The chemical problem at this site was that its charged and polar groups were already well served by water, and a binder had to compensate for any water it displaced. On the target, major sperm protein from Spiruromorpha, lysines, arginines and hydroxyl-bearing side chains lay among aromatic rings on a set of strands, bordered by loops and by a helix carrying charges of both signs. Variants of a nanobody were ranked against this surface, each made from and compared with the best design so far, the incumbent. All structures and changes in binding were computed predictions, and none was checked by experiment.

The target sequence was: MTESSAFSTTSSMLPGGIPRPIDHTPDENEFQMTLIPMTRIIFMDEDIGIKPVTTSVTIHNDTVLVQAFKVKCTSNKMFTIRPSYGIIAPNEKKSIKITFNWKDVPKDDLHFISFYHIRINENTCNMQPREIFEKYKPEGVKRILCQFKNASGQPIHQPDPKPNTEIA

The starting nanobody was: EVKLVESGGGLVQPGGSLRLSCAASGFSVEYNDAGWYRQTPGKQRDLVADILSNGDIYYGDSVKGRFTISRDNTKNTVYLQMNSLKPEDTAVYYCAREEARYYGTKKYWGQGTQVTVSS

Predicted starting complex, target first:
């Protein structure tokens, strides 16, 4: 979790390949704006793993407050996000473009895109979003798992079945 | 092993210029967010400039228009061109990179380089 002594790093893989219900950790609050889609981000293309594939998530600020947002991914090698930071006014919608561009297509439900927000107030109204997130903790977080499909909508990878020969 | 080595600090007169460099090994500046921070004694480190893996650039308000961040992926190096320097720019400047993690990010720091703006 926190690795204060670690100058070495581990890749962002979870053991077992089991999807986590990880909208947010116990220290984090629910994301307060609407995301479309909100359950899975699907990269679908015949040439996935060969050419870049772009999809989008819409943030709809259906709160009454101006919000700063931040969007991050589990692997900057695999994903490019534009924009990563911004301001979104009440009732405004912003499109976040997410491009997958890597030769090895990962399993479904392993990588995710994280969405964060902080309300804007008189102390932050003249700050750039990047500065706001440097100084203040996010007020809401949502993580959306990524899936990868061919042009027919079929998974690139099938989940492995559990072994049925385990001895008790 | 991740290693960040800053260079280019020194003493300069007000209105002068300096160019800081941050040579990286053990990771790629192309795939990692990288930036410059500065710290004066008794204060927290402040963001000076940031260049994200997607190429987006952000500056702190006090340096916008005077400082320019850039990177050279072939040299795995991040630069900070500092122009029109003021005494309030005096600080230890740190190179940092952020590595994506499953939850959040991990930030790595160089050792720092002193910049002093004084007549």
């Amino acid at each position: 979790m926190t690795e204060s002594s670690a100058f070495s790093t581990t890749s962002s893989m979870l053991p077992g390949g089991i999807p986590r219900p990880i909208d947010h950790t116990p220290d984090e609050n629910e994301f307060q704006m609407t995301l479309i889609p909100m359950t899975r981000i699907i990269f679908m293309d015949e040439d996935i793993g060969i050419k870049p594939v772009t999809t989008s998530v819409t943030i709809h600020n259906d709160t009454v407050l101006v919000q700063a947002f931040k969007v991050k991914c589990t692997s900057n090698k695999m994903f490019t996000i534009r924009p990563s930071y911004g301001i979104i006014a009440p009732n405004e919608k912003k499109s976040i473009k997410i491009t997958f561009n890597w030769k090895d297509v990962p399993k479904d439900d392993l990588h995710f895109i994280s969405f964060y927000h902080i309300r804007i107030n008189e102390n932050t109204c003249n700050m750039q979003p990047r500065e706001i997130f440097e100084k203040y903790k996010p007020e809401g977080v949502k993580r959306i798992l990524c899936q990868f499909k061919n042009a027919s909508g079929q998974p690139i990878h099938q989940p492995d079945p559990k072994p049925n020969t385990e001895i008790a | 092993e991740v290693k960040l080595v800053e260079s280019g600090g020194g003493l300069v007169q007000p209105g002068g210029s300096l160019r800081l460099s941050c040579a990286a090994s053990g990771f790629s500046v192309e795939y990692n967010d990288a930036g410059w921070y500065r710290q004066t004694p008794g204060k927290q480190r402040d963001l000076v400039a940031d260049i994200l893996s997607n190429g987006d650039i952000y500056y702190g308000d006090s340096v916008k228009g005077r400082f320019t961040i850039s990177r050279d992926n072939t040299k795995n190096t991040v630069y900070l061109q500092m122009n029109s320097l003021k005494p309030e720019d005096t600080a230890v400047y740190y190179c940092a990179r952020e590595e994506a993690r499953y939850y959040g990010t991990k930030k790595y720091w160089g050792q720092g380089t002193q910049v002093t703006v004084s007549s």

Residues were numbered sequentially along each chain, without an antibody numbering scheme.

The first step made two mutations in the binder's CDR2, D to K at position 50 and Y to M at position 58. D50 had formed a salt bridge with the target's helical R130, and Y58 had rested against target Y85 and R130. The variant ranked far worse and could not be placed reliably on the target. A lysine facing an arginine was a likely cause, although the lost ring may also have mattered.

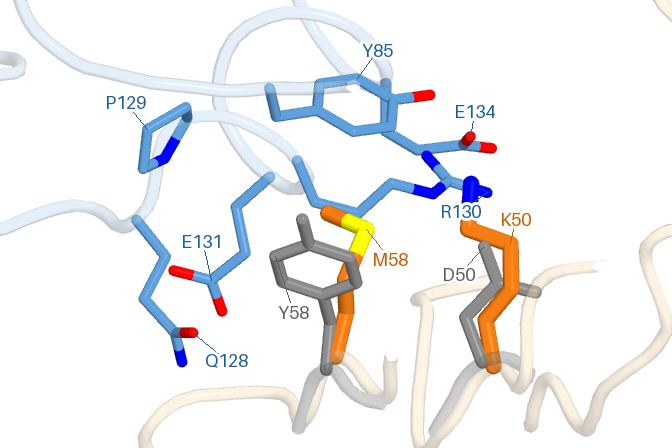
D to K at position 50 and Y to M at position 58 are overlaid on the earlier pose, with old side chains gray, new ones orange and target residues, including Y85 and R130, blue. Dashes in these pictures mark polar contacts in a single prediction; a bond that most other predictions lack is treated as absent in the text.

Step two changed L to W at position 52, where the CDR2 leucine had touched target Y85. It came out far behind in the prediction, with no dependable binding geometry. The indole was probably too large for the space.

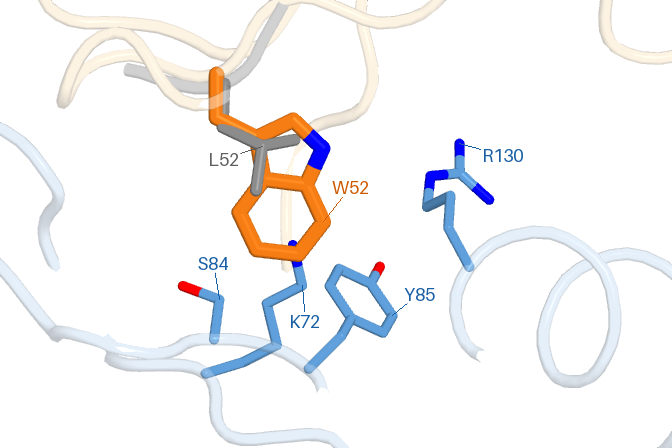
L to W at position 52 is overlaid on the earlier pose beside target K72, Y85 and R130.

In CDR3, step three combined E to L at position 99 with A to Y at position 100. E99 had lacked a steady partner, while A100 had grazed target C73, T74 and S75. The pair underperformed in silico. L99 remained uninvolved, and Y100 hydrogen-bonded to target K72 and lay against it and N76, but the binder shifted and its Y102 left target F112. Accommodating the ring may have cost more than its contacts returned.

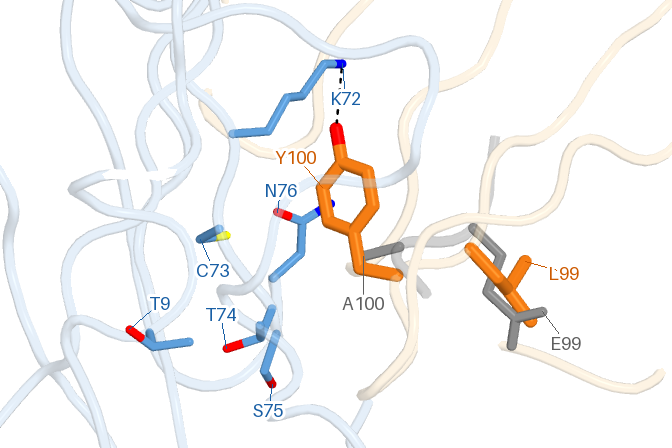
E to L at position 99 and A to Y at position 100 are shown with target K72 through N76.

Step four changed D to L at position 56, whose CDR2 carboxylate had paired with target R82. The variant ranked far worse, and no credible complex emerged. Losing the salt bridge, setting a hydrophobic group beside the arginine, or both could have been responsible.

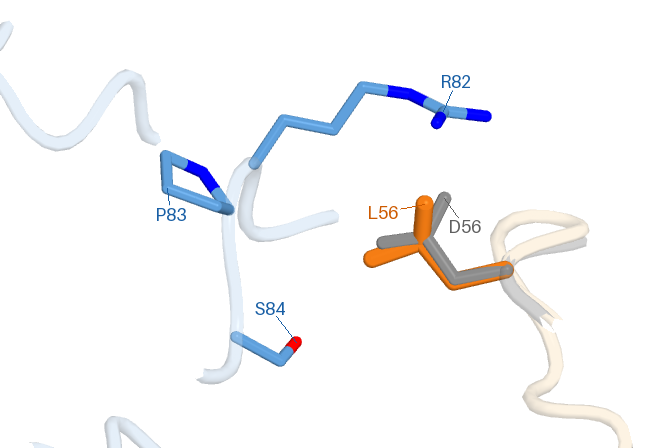
D to L at position 56 is overlaid on the earlier pose near target R82, P83 and S84.

Next came N to T at position 54 and K to S at position 106. N54 had hydrogen-bonded to target S84 and the backbone of I81, while lying against R82 and bonding to it through its own backbone; K106 had made no lasting contact. This variant underperformed badly in silico and had no reliable pose. Disruption of the asparagine's network seemed the likelier cause, though the mutations were not separated.

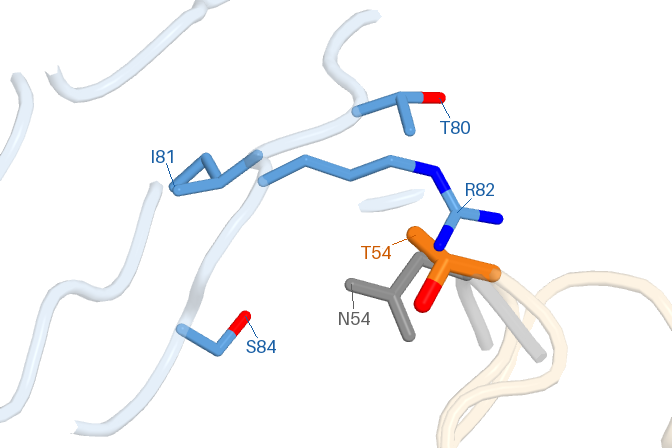
N to T at position 54 is overlaid on the earlier pose with target I81, R82 and S84.

Step six changed L to N at position 52, replacing the leucine beside target Y85, and ranked worse. N52 only brushed target S84. Contacts appeared elsewhere, including a salt bridge from binder E98 to target R130, but apparently did not make up for the lost packing against the ring.

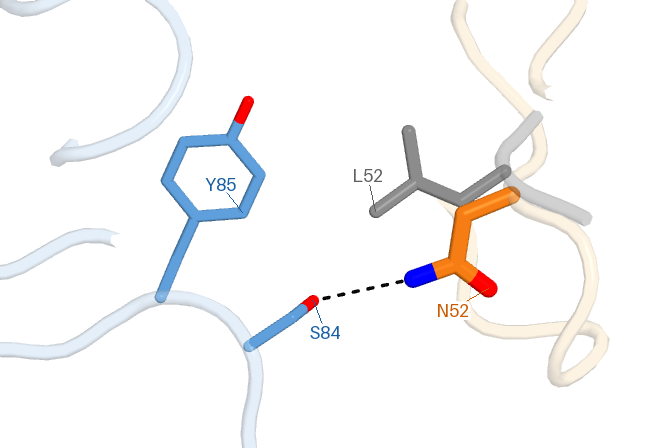
L to N at position 52 is shown with target S84 and Y85.

Step seven paired Y to D at position 58 with A to N at position 100. The tyrosine had covered target Y85 and R130, whereas the alanine had scarcely reached C73 through S75. The variant came out behind in the prediction. N100 met target K72 and bonded to the C73 backbone, and binder E98 paired with K72, but D58 hardly reached the target. The missing aromatic surface plausibly outweighed these gains.

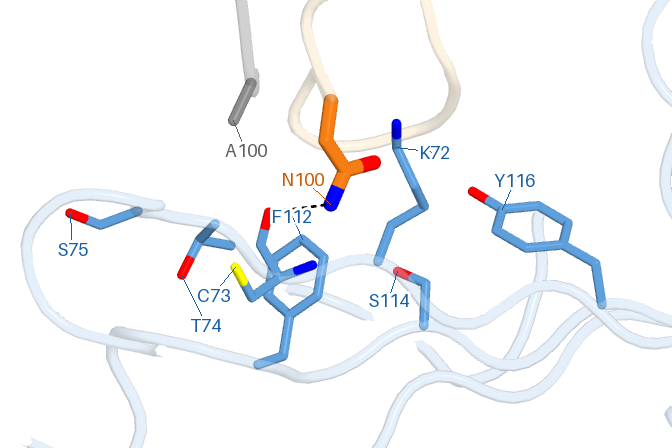
A to N at position 100 is shown with target K72, C73, S114 and Y116.

In step eight, L to I at position 52 accompanied N to D at position 54, altering the residues that met target Y85 and the I81, R82 and S84 patch, respectively. The result ranked far worse, with its placement unresolved. Although both mutations preserved size, aspartate lacked the amide's hydrogen-bond donor and isoleucine branched nearer the backbone, and either could have spoiled the fit.

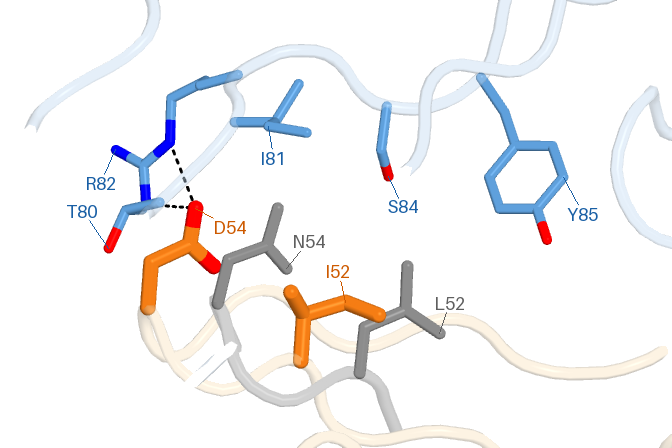
L to I at position 52 and N to D at position 54 are shown with target I81, R82, S84 and Y85.

Step nine introduced N to Y at position 54 and D to Y at position 56, both of which had engaged target R82. It fell far behind in the prediction and yielded no trustworthy pose. Two bulky rings probably could not reproduce the close polar contacts of the smaller residues.

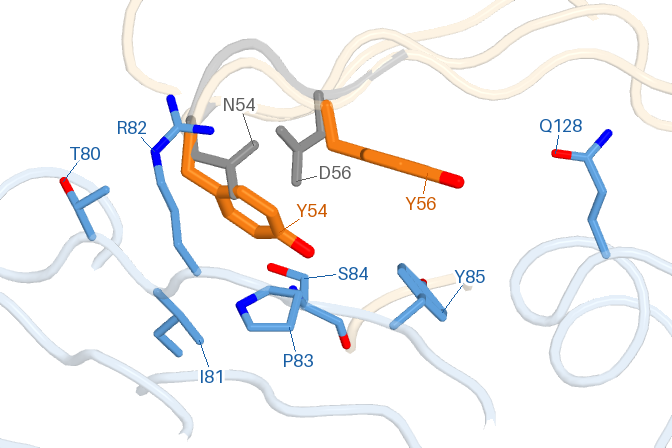
N to Y at position 54 and D to Y at position 56 are overlaid on the earlier pose near target T80 through Y85.

Step ten changed Y to F at position 108, a CDR3 residue with no persistent target contact. The variant ranked about the same, leaving the incumbent in place. F108 also stayed out of the interface, suggesting that the hydroxyl mattered little, and a new salt bridge from binder E98 to target R130 brought no evident benefit.

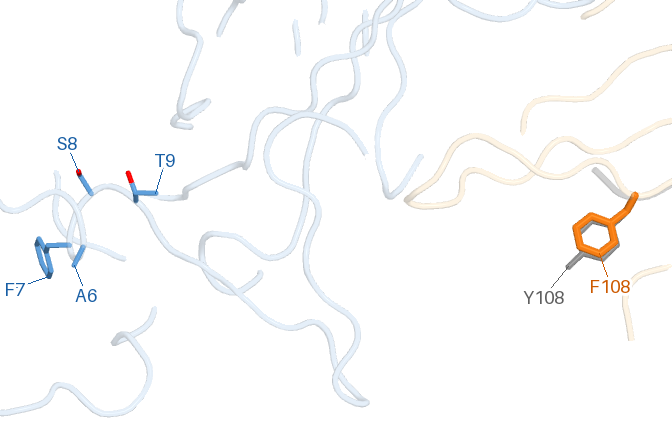
Y to F at position 108 is shown with target A6 through T9.

Step eleven combined E to N at position 99 with R to N at position 101. Of the old residues, only R101 had reached the target, lightly, at T74. The variant came out level in the prediction and was not retained. Neither asparagine found a steady partner, consistent with these side chains contributing little.

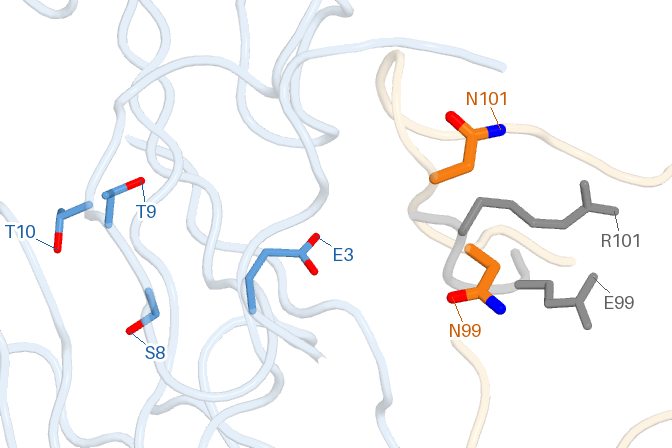
E to N at position 99 and R to N at position 101 are shown with target E3, S8, T9 and T10.

Step twelve changed L to E at position 52, again replacing the leucine against target Y85. It outperformed the starting design in silico and became the incumbent. E52 kept the contact with Y85 and added salt bridges to target K72 and R130. Glutamate seemed to offer what tryptophan and asparagine had not: a slim chain that could lie along the ring and deliver a negative charge between two cations.

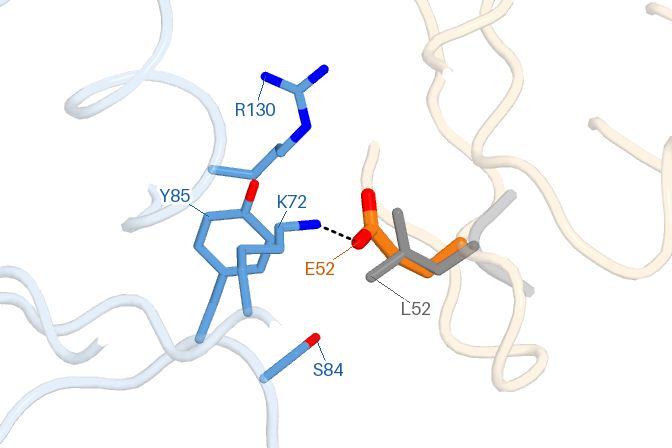
L to E at position 52 is shown with target K72, Y85 and R130.

On that background, step thirteen made A to D at position 100 and R to G at position 101. A100 had skimmed target C73, T74 and N76, and R101 had held no steady contact. The pair ranked better and was carried forward. D100 nestled against target K72 and Y116 and hydrogen-bonded to S114 and Y116, while the G101 backbone bonded to target R143. Binder T105 gained a hydrogen bond to target K70, although Y102 lost target F112. A short acid may have suited this polar patch, and glycine may have let the loop settle, but their contributions could not be separated.

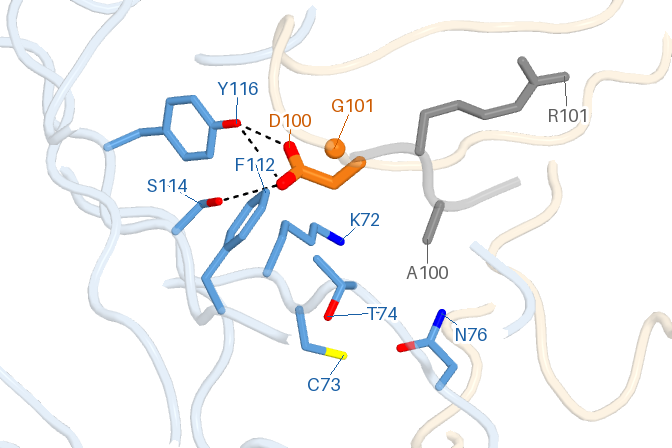
A to D at position 100 and R to G at position 101 are shown with target K72, S114 and Y116.

Step fourteen joined S to F at position 53 with E to Y at position 98. S53 had hydrogen-bonded to target N76, and E98 had sat near the like-charged target E134. The variant ranked far worse. F53 lay against target N76 and T80, and Y98 against R130, but binder Y37 traded its hydrogen bond to target R130 for one to E134, and binder Y58 left target Y85. The added bulk probably disturbed neighbouring contacts.

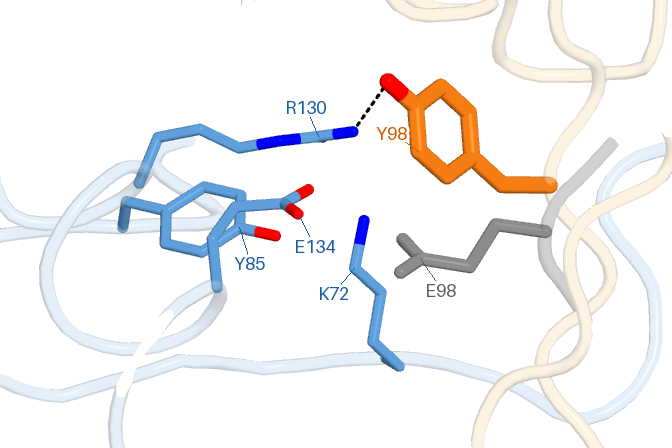
E to Y at position 98 is shown with target K72, Y85, R130 and E134.

Step fifteen made A to M at position 34, in CDR1, and Y to E at position 102. A34 had lacked a steady target contact, while Y102 had by then come to rest on target R20, P21 and T25. The variant came out ahead in the prediction and became the incumbent. M34 did not engage the target, and E102 lay against target F112. These contacts did not explain the gain, though an acid near basic residues or altered packing within the nanobody might have helped.

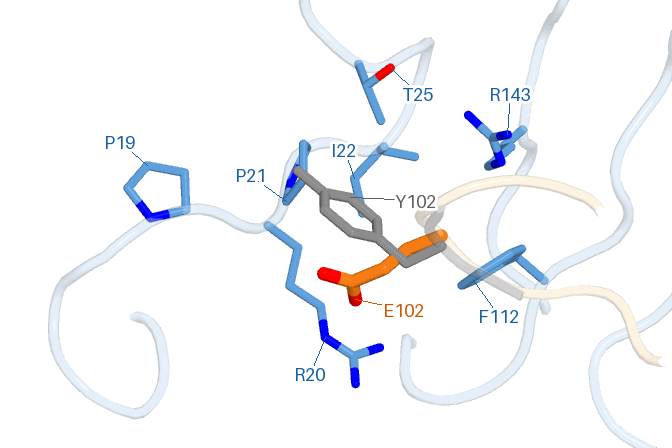
Y to E at position 102 is shown with target R20, P21, T25, F112 and R143.

Step sixteen changed D to S at position 56 and D to T at position 100, removing the partner of target R82 and that of K72, S114 and Y116. It ranked about the same and was not kept. S56 had no steady contact and T100 only a marginal one, but the binder shifted, its E52 bonding to target S84 and its E102 backbone to R143. These contacts may have offset the losses. The D56 salt bridge thus appeared dispensable here, so the earlier leucine may have suffered partly from its hydrophobic bulk or a less supportive background.

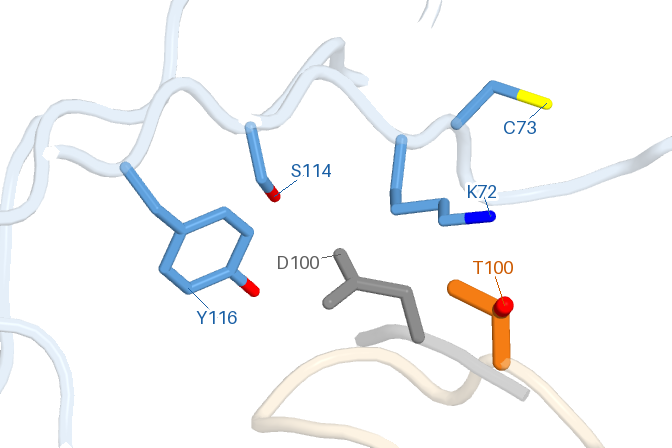
D to T at position 100 is shown with target K72, C73, S114 and Y116.

Step seventeen changed K to N at position 107, where the lysine had formed a salt bridge with target E134. The variant underperformed in silico. N107 found no partner, and binder N54 lost its packing against target R82. The shorter, neutral side chain presumably could not replace the charge pair at the helix.

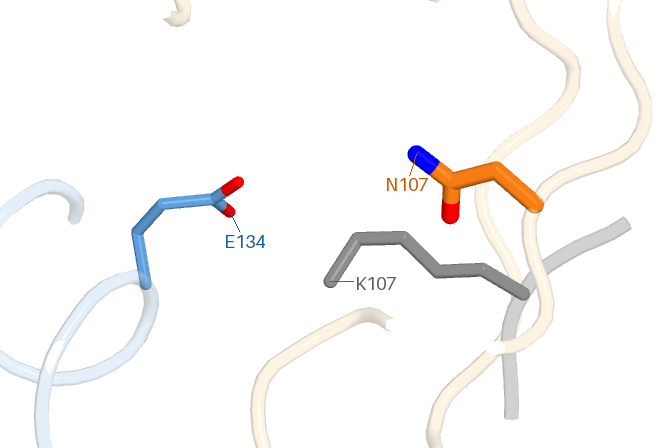
K to N at position 107 is shown with target E134.

Step eighteen combined Y to M at position 31 with D to A at position 50. Y31 had lain against target N76 and K77, its backbone bonding to N76, and D50 had paired with target R130. The variant ranked worse. M31 kept only the K77 contact, A50 scarcely reached R130, and binder Y59 lost its backbone bond to target Q128. Either mutation could have caused the decline, which new hydrogen bonds elsewhere did not prevent.

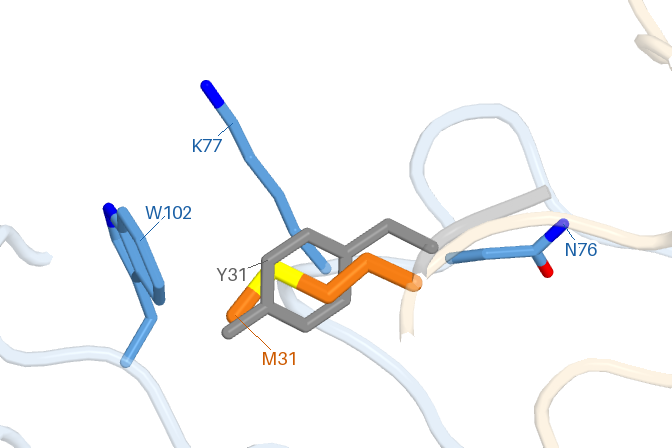
Y to M at position 31 is shown with target N76, K77 and W102.

The best design overall was the incumbent from step fifteen, carrying M34, E52, D100, G101 and E102. It ranked far better than the start, and its interface was predicted with confidence.

Its sequence was: EVKLVESGGGLVQPGGSLRLSCAASGFSVEYNDMGWYRQTPGKQRDLVADIESNGDIYYGDSVKGRFTISRDNTKNTVYLQMNSLKPEDTAVYYCAREEDGEYGTKKYWGQGTQVTVSS

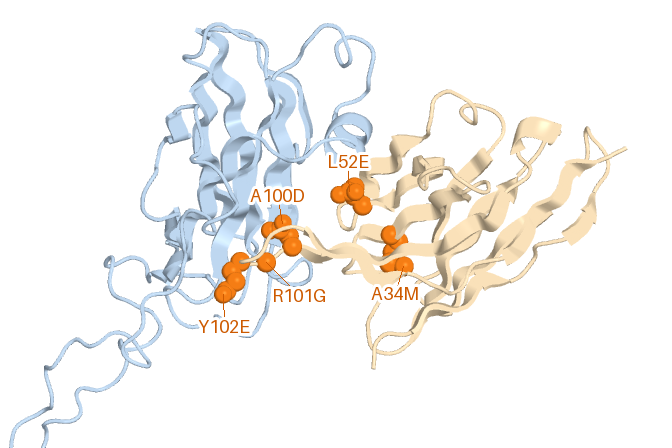
The final complex is shown with the target pale blue, the binder pale orange and the side chains that differ from the start as orange spheres.

The predictions favored a binder that met target K72 and R130 with carboxylates: D33 for the lysine, D50 for the arginine, and E52 and E98 for both. Glutamate at position 52 was the only gain isolated by a single mutation. The preference for acid was local, since target E134 was better served by lysine than by asparagine at binder position 107. Around these charges, the favored binder kept asparagine at 54 for target I81 and R82, a small polar or acidic residue at 56, and tyrosines at 31 and 58 for packing, although much of that evidence came from paired mutations. In CDR3, aspartate at 100 with glycine at 101 was favored, though the aspartate did not appear essential, as was glutamate at 102 together with methionine at 34 in CDR1. The predictions argued against a positive charge at 50, leucine at 56, replacing N54, and adding large rings at 52, 53, 54, 56, 98 or 100, even where those rings made new contacts.